# Shaping a nanobody against a Bacillota reverse transcriptase domain-containing protein

The target is a reverse transcriptase domain-containing protein from Bacillota, possibly just one domain of it.

Target sequence: MKWEEVRRIYPDRFVKIQILKAHIEDNVRYIDDLAVVKAFDDEREATRELVRTKDDELVYHTGKEKLEVQIKQIFGFRGAI

Starting nanobody, numbered sequentially: EVQLVESGGGVVQPGGSLRLSCAASGSISDIVQMAWYRQAPGKQRELVALISIVDLTKSADSVKGRFTISRVNAKDTVYLQMNSLRPEDTALYYCYMRRLRDVTSIKYWGQGTLVTVSS

This is the structural model for those sequences.
Amino acid sequence: MKWEEVRRIYPDRFVKIQILKAHIEDNVRYIDDLAVVKAFDDEREATRELVRTKDDELVYHTGKEKLEVQIKQIFGFRGAI
Amino acid sequence: EVQLVESGGGVVQPGGSLRLSCAASGSISDIVQMAWYRQAPGKQRELVALISIVDLTKSADSVKGRFTISRVNAKDTVYLQMNSLRPEDTALYYCYMRRLRDVTSIKYWGQGTLVTVSS
């Protein structure tokens, strides 16, 4: 599914999503495909599910127009020319 | 290689307060969760508090209302404000961060900062 579709189906809700495909381009992570694991009406339930989040999952809010995970460049590499 | 560095531990009397800080030694991309864990002598490591990328927070029942986790977006820094400290809060406190990599995660742990609550 795309994030825009998730937002239509589950407007203004916390959701736990599974990342199925992603890629990095120009230090930006693009989420190409995802699945909704659970949608929550209750913020307390979403908070409880934080501790159960698997390595391929995250909790996000569909009120946010874009599914963005900030990418920072890890410095410890030096290019030689 | 990124390392997590905790600070702010120390010795404090019961009822006192401490603020723990954790910063990455470099930049970590794709951070989706940050947390504090603790381990007292002879006990298992336990979750103290967790904060998500959408600023949802969860605290252990034993610290609810006394400890507050927070973060600073621009600096990859997470804090634990510890109020009304009790002797049972004595432990080694570990910083934790989870970042996404492809369709899985990498987990980072700090070396810990000691908190002692005594007389």
């Amino acid at each position: 599914m795309k994030w825009e579709e998730v937002r239509r189906i589950y407007p203004d809700r916390f959701v736990k999503i599974q990342i199925l495909k992603a890629h990095i381009e120009d230090n930006v992570r693009y989420i190409d495909d995802l699945a909704v694991v659970k949608a929550f009406d209750d913020e307390r339930e979403a908070t409880r599910e934080l501790v159960r989040t698997k390595d391929d999952e995250l909790v996000y809010h569909t009120g946010k127009e874009k599914l963005e995970v900030q990418i920072k460049q890890i410095f410890g590499f030096r290019g030689a020319i | 290689e990124v390392q997590l560095v905790e600070s702010g531990g120390g010795v404090v009397q019961p009822g006192g307060s401490l603020r723990l800080s954790c910063a990455a030694s470099g930049s970590i991309s794709d951070i989706v969760q940050m947390a504090w864990y603790r381990q007292a002598p002879g006990k298992q490591r336990e979750l103290v508090a967790l904060i998500s990328i959408v600023d949802l927070t969860k605290s252990a029942d034993s610290v609810k209302g006394r400890f507050t986790i927070s973060r600073v977006n621009a600096k990859d820094t997470v804090y634990l404000q510890m109020n009304s400290l009790r002797p049972e809060d004595t432990a080694l406190y570990y910083c934790y961060m989870r970042r996404l990599r492809d369709v899985t995660s990498i987990k980072y742990w700090g070396q810990g900062t000691l908190v002692t609550v005594s007389s």

All structures and binding effects here are predicted by computation, not measured in experiments.

## CDR1 and CDR3

Round 1. In the binder's CDR1, S27 grazes target K72 and I31 has no stable contact. What does S27R/I31V do?

Result: The pair is predicted to be neutral, so the starting design remains the incumbent, the best so far. Binder V32 gains contact with target L58, but neither new residue engages the target, which may explain the tolerance.

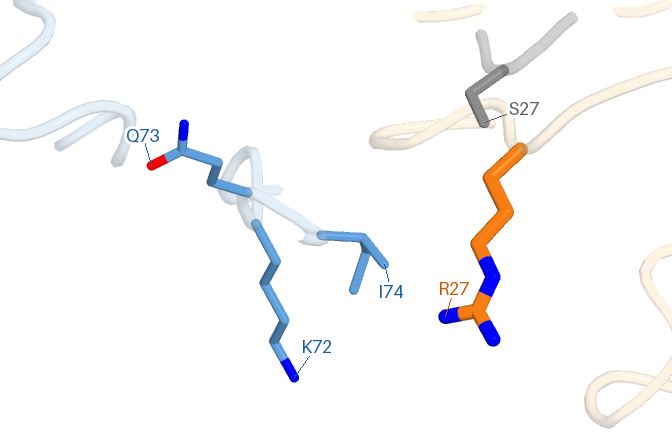
S27R near target K72, Q73 and I74, with the old side chain gray, the new one orange and target residues blue. Here and below, any dashes link polar atoms that lie close in one sampled model; the description keeps to bonds found in a majority of the models.

Round 2. Binder T104, in CDR3, brushes target D55 and D56. How does T104H fare?

Result: The modelled interaction is about as strong, and the incumbent stays. Histidine only skims target D55, so its extra bulk apparently goes unused.

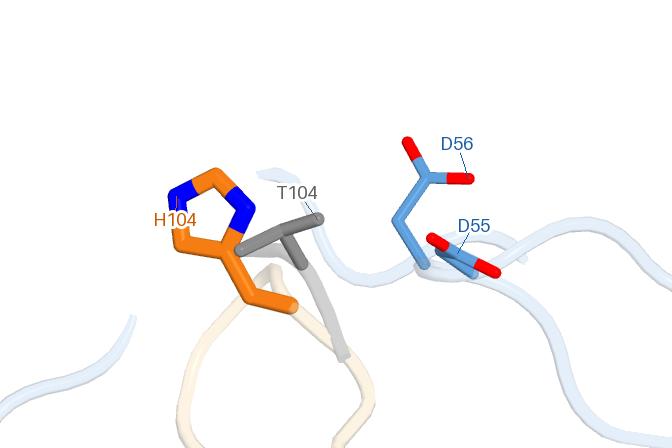
T104H beside target D55 and D56.

Round 3. Binder V32 in CDR1 lightly touches target L58 and V69, while binder V103 in CDR3 rests on target I19. What follows from V32D/V103T?

Result: The pair is predicted to stabilize the complex and is kept. Aspartate sits against target L58, threonine retains target I19, and binder L100 also reaches target L58, though binder D30 loses its salt bridge to target R29. Closer packing may outweigh that loss, but neither change can be credited alone.

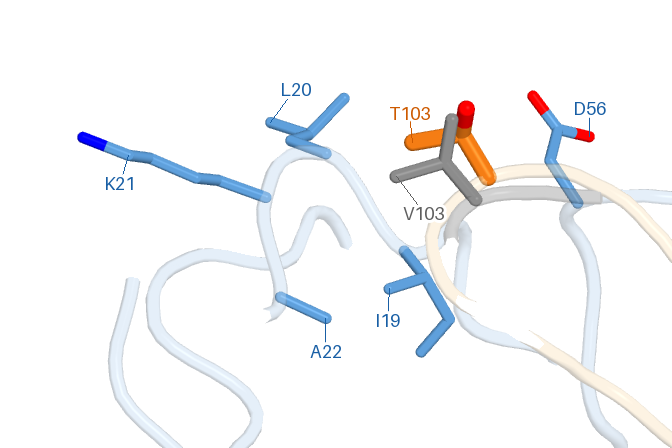
V103T among target I19, L20, K21, A22 and D56.

Round 4. Binder R101, in CDR3, leans on target I24. What is the effect of R101V?

Result: The predicted effect is positive, and the change carries forward. Valine merely grazes target R29, while binder L100 gains contact with target V69. Removing a positive charge near the target's arginine may help, since valine's own contacts explain little.

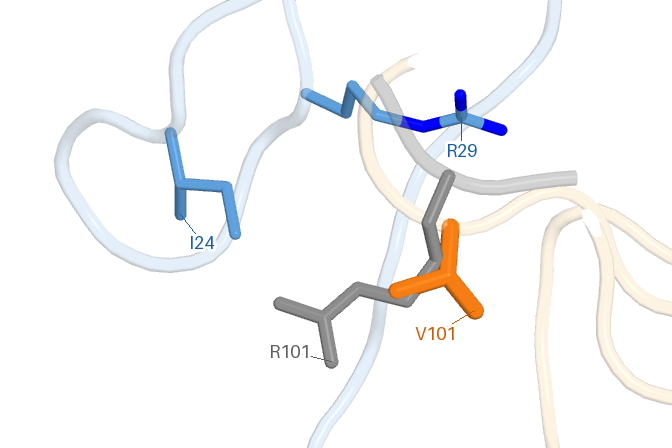
R101V with target I24 and R29.

## CDR2 and the flanking loops

Round 5. In CDR2, binder I53 contacts target Y60, binder V54 meets target F14, Y60 and K64, and binder K58 lies against target T47 and V51. What happens with I53F/V54I/K58I?

Result: The modelled interaction gets stronger, giving a new incumbent. Binder F53 spans target L58, Y60 and V69, binder I54 keeps target F14 and Y60, and binder I58 keeps target T47. The aromatic ring plausibly covers these hydrophobic strand residues more fully, although its contribution is not isolated.

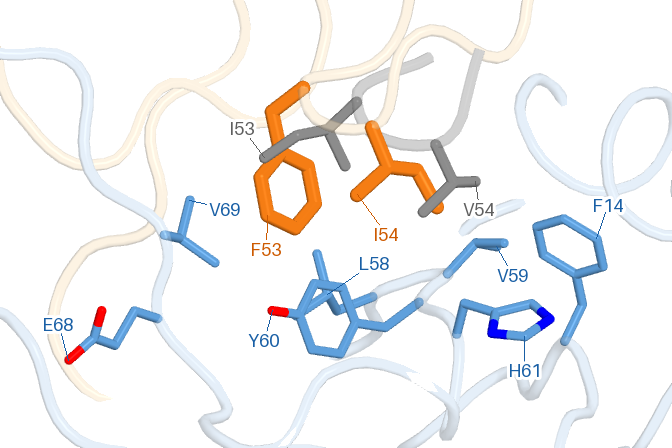
V54I and I53F facing target F14, L58, Y60 and V69.

Round 6. Binder L50 and S52, in CDR2, both touch the target's own L50. In CDR3, binder S105 hydrogen-bonds to the backbone of target D55. How does L50H/S52R/S105L compare?

Result: The set is predicted to be strongly deleterious and is dropped. The variant cannot be placed reliably on the target, so its contacts are unknown. Crowding around target L50 and loss of the binder's S105 hydroxyl are both possible causes.

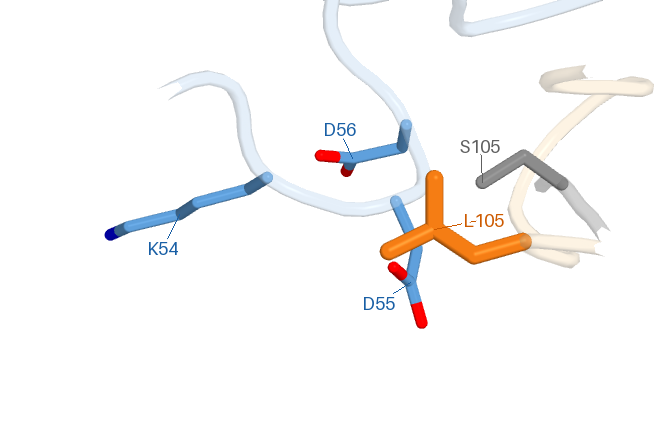
S105L overlaid on the incumbent's pose, near target K54, D55 and D56.

Round 7. Binder I28 in CDR1 skims target I71 and K72, and binder T57 in CDR2 just reaches target T47. What does I28T/T57I bring?

Result: This pair is predicted to be beneficial and joins the incumbent. Threonine only brushes target K72, as isoleucine does target T47, so the contacts do not explain the gain.

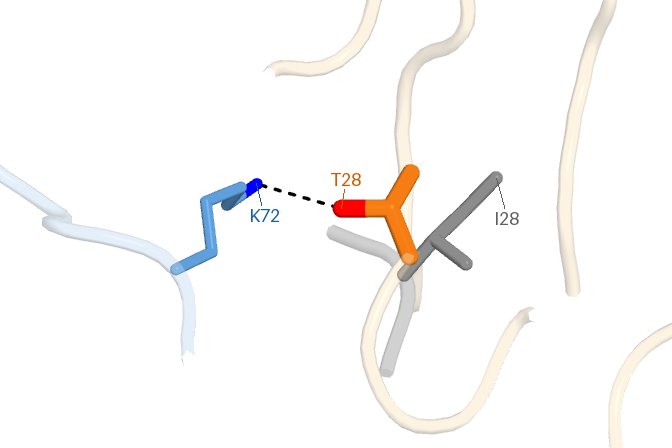
I28T next to target K72.

Round 8. Binder D102, in CDR3, hydrogen-bonds through its backbone to target R29. What comes of D102G?

Result: The predicted effect is negligible, and aspartate stays. Glycine lightly touches target I19, A22 and R29 without that bond, suggesting that neither the bond nor the acidic side chain is essential.

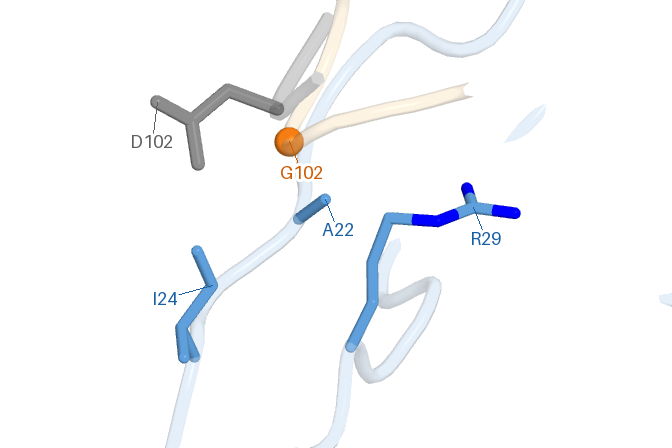
D102G near target A22, I24 and R29.

Round 9. In CDR1, binder D30 and D32 rest on target R29 and L58, respectively. In CDR2, binder I54 touches target F14 and Y60. How does D30G/D32L/I54V turn out?

Result: The modelled interaction gets weaker, so the incumbent holds. Glycine gains a backbone hydrogen bond with target Q70 and leucine adds target V69, but valine no longer reaches target F14. Binder L100 also loses target L58. The lost packing may outweigh the additions, with no single change clearly responsible.

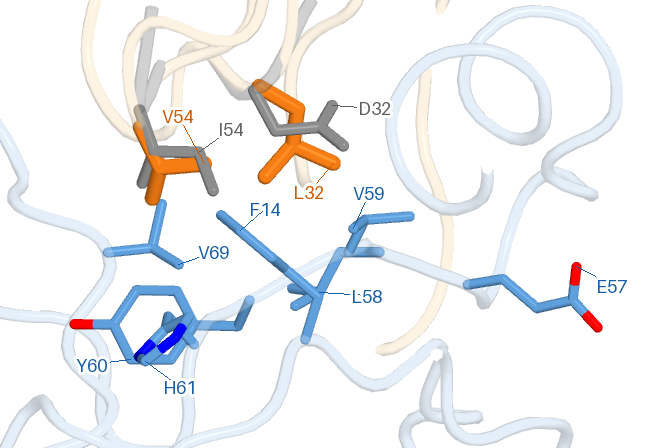
I54V and D32L with target F14, L58, Y60 and V69.

## CDR2 against the target's strands and helix

Round 10. Binder F53 covers target L58, Y60 and V69, while binder S105 in CDR3 bonds to the backbone of target D55. What does F53M/S105K do?

Result: It is predicted to destabilize the complex greatly and is discarded. No dependable bound arrangement emerges. Flexible methionine may replace the ring poorly, or lysine may not fit where serine does, despite the nearby acidic residue.

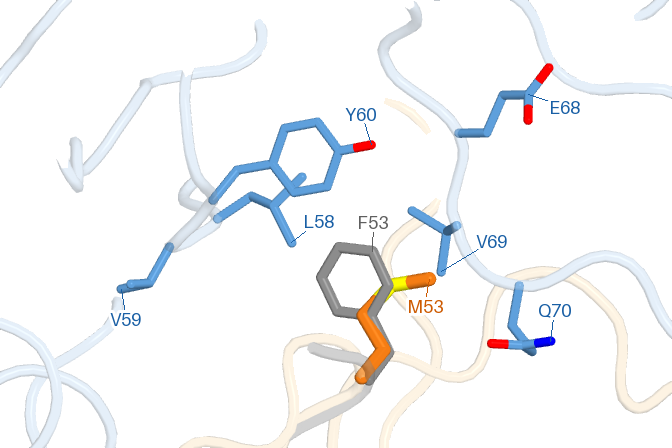
F53M superimposed on the incumbent's pose, by target L58, Y60 and V69.

Round 11. Binder F53 lies across target L58, Y60 and V69, and binder L56 nestles among target F14, E43, A46 and L50. What is the outcome of F53I/L56V?

Result: The predicted effect is strongly negative, and neither change is kept. Isoleucine retains only target Y60, while valine trades target A46 for T47. Together with rounds 5 and 10, this suggests that the ring's breadth matters, though position 53 never changes alone.

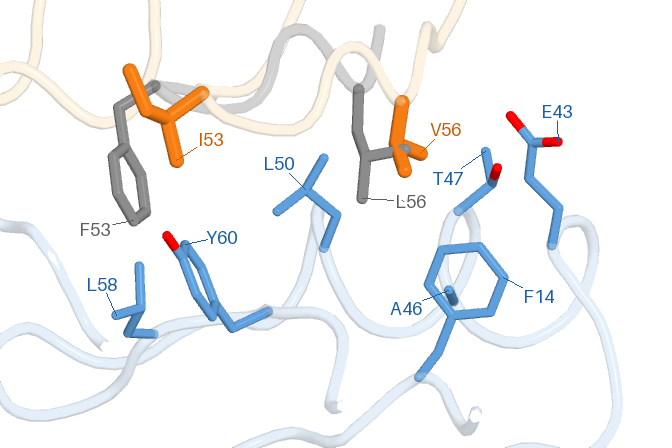
L56V and F53I amid target F14, E43, A46, T47, L50, L58 and Y60.

Round 12. Binder S52 sits against L50 on the target's helix. How does S52A fare?

Result: The modelled interaction gets much weaker, so serine stays. Alanine still touches target L50, but binder F53 loses target L58 and binder L100 loses target I19. Since only a hydroxyl is removed, that group may help hold CDR2 in a shape that seats the wider interface.

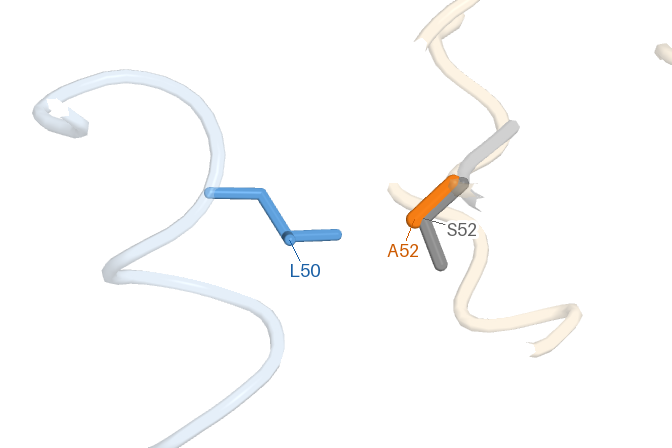
S52A beside target L50.

## Across the three CDRs

Round 13. Binder S29, in CDR1, has no lasting target contact in the incumbent. What follows from S29N?

Result: The change is predicted to be neutral and is not adopted. Asparagine just grazes target N27, probably too loosely to matter.

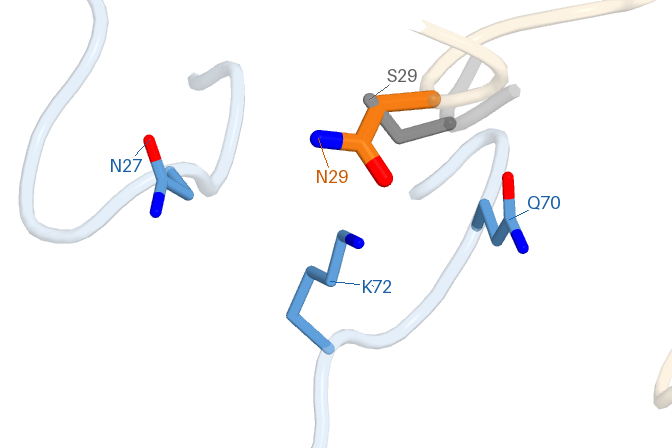
S29N near target N27, Q70 and K72.

Round 14. Binder R99, in CDR3, makes no consistent contact with the target. What does R99K do?

Result: Predicted stability is essentially unchanged, and the incumbent stands. Lysine keeps the positive charge and also stays clear of the target, which likely accounts for this.

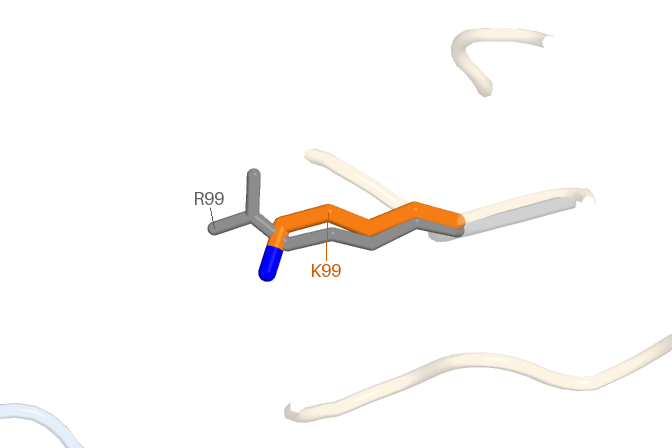
R99K, with no target residue close enough to draw.

Round 15. In CDR2, binder L50 meets target L50 and binder I54 contacts target F14 and Y60. In CDR3, binder T103 rests on target I19 and K21. How does L50I/I54M/T103F compare?

Result: The combination is predicted to be highly deleterious and is set aside. Isoleucine keeps target L50, but binder L56 loses it. Methionine exchanges target F14 for K64, and phenylalanine exchanges target I19 for L20. All the new side chains are hydrophobic, so a poorer match in shape is a plausible cause, though their effects cannot be separated.

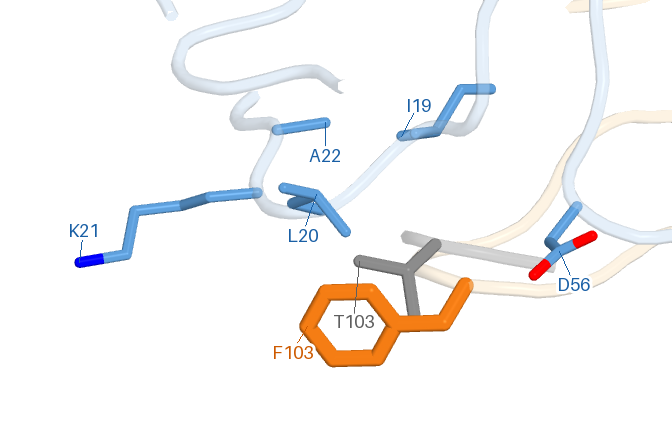
T103F among target I19, L20, K21, A22 and D56.

Round 16. The binder's own D55, in CDR2, has no persistent target contact. What happens with D55G?

Result: The predicted effect is neutral, and aspartate is retained. Glycine does not engage the target either, suggesting that this side chain contributes little.

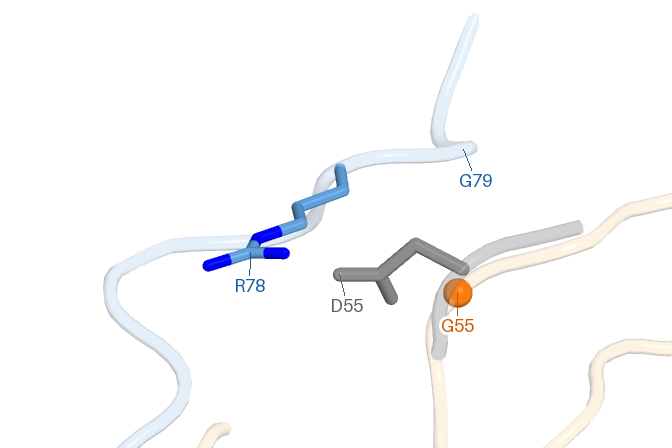
Binder D55G with target R78 and G79.

## The whole interface

The best design is the incumbent from round 7, carrying I28T/V32D/I53F/V54I/T57I/K58I/R101V/V103T. Its interface is modelled with confidence, and its predicted interaction is far stronger than that of the starting nanobody.

Final sequence: EVQLVESGGGVVQPGGSLRLSCAASGSTSDIDQMAWYRQAPGKQRELVALISFIDLIISADSVKGRFTISRVNAKDTVYLQMNSLRPEDTALYYCYMRRLVDTTSIKYWGQGTLVTVSS

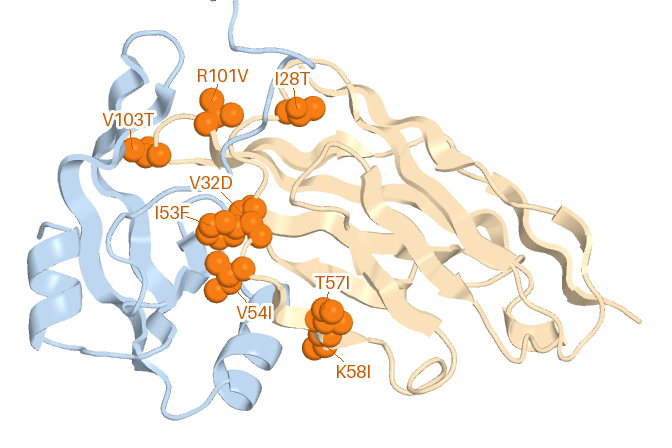
The final complex, with the target pale blue, the binder pale orange and side chains that differ from the start as orange spheres.

The predictions favor a closely fitted, largely hydrophobic CDR2. An aromatic ring at binder position 53 covers target L58, Y60 and V69, binder I54 reaches target F14 and Y60, and binder L50, L56 and I58 lie along the target's helix. These preferences come from combined changes. The case for binder S52 is more direct, since even alanine is predicted to be very costly there.

In CDR3, the favored design has binder L100 against target I19 and L58, valine rather than arginine at binder position 101, and a compact T103 on target I19 and K21. Polar binder residues hydrogen-bond to the target's backbone: R98 to target K54 and E57, S105 to target D55, and Q33 of CDR1 to target L50. Binder Q33, R98 and L100 are never varied, so their value is inferred from contacts alone.

Binder positions 27, 29, 31, 55, 99, 102 and 104 tolerate the substitutions tried. The predictions argue against losing the binder's S52 hydroxyl and, less directly, against giving up its F53 ring, reshaping its L50, I54 or L56, or placing bulky side chains at its positions 103 and 105.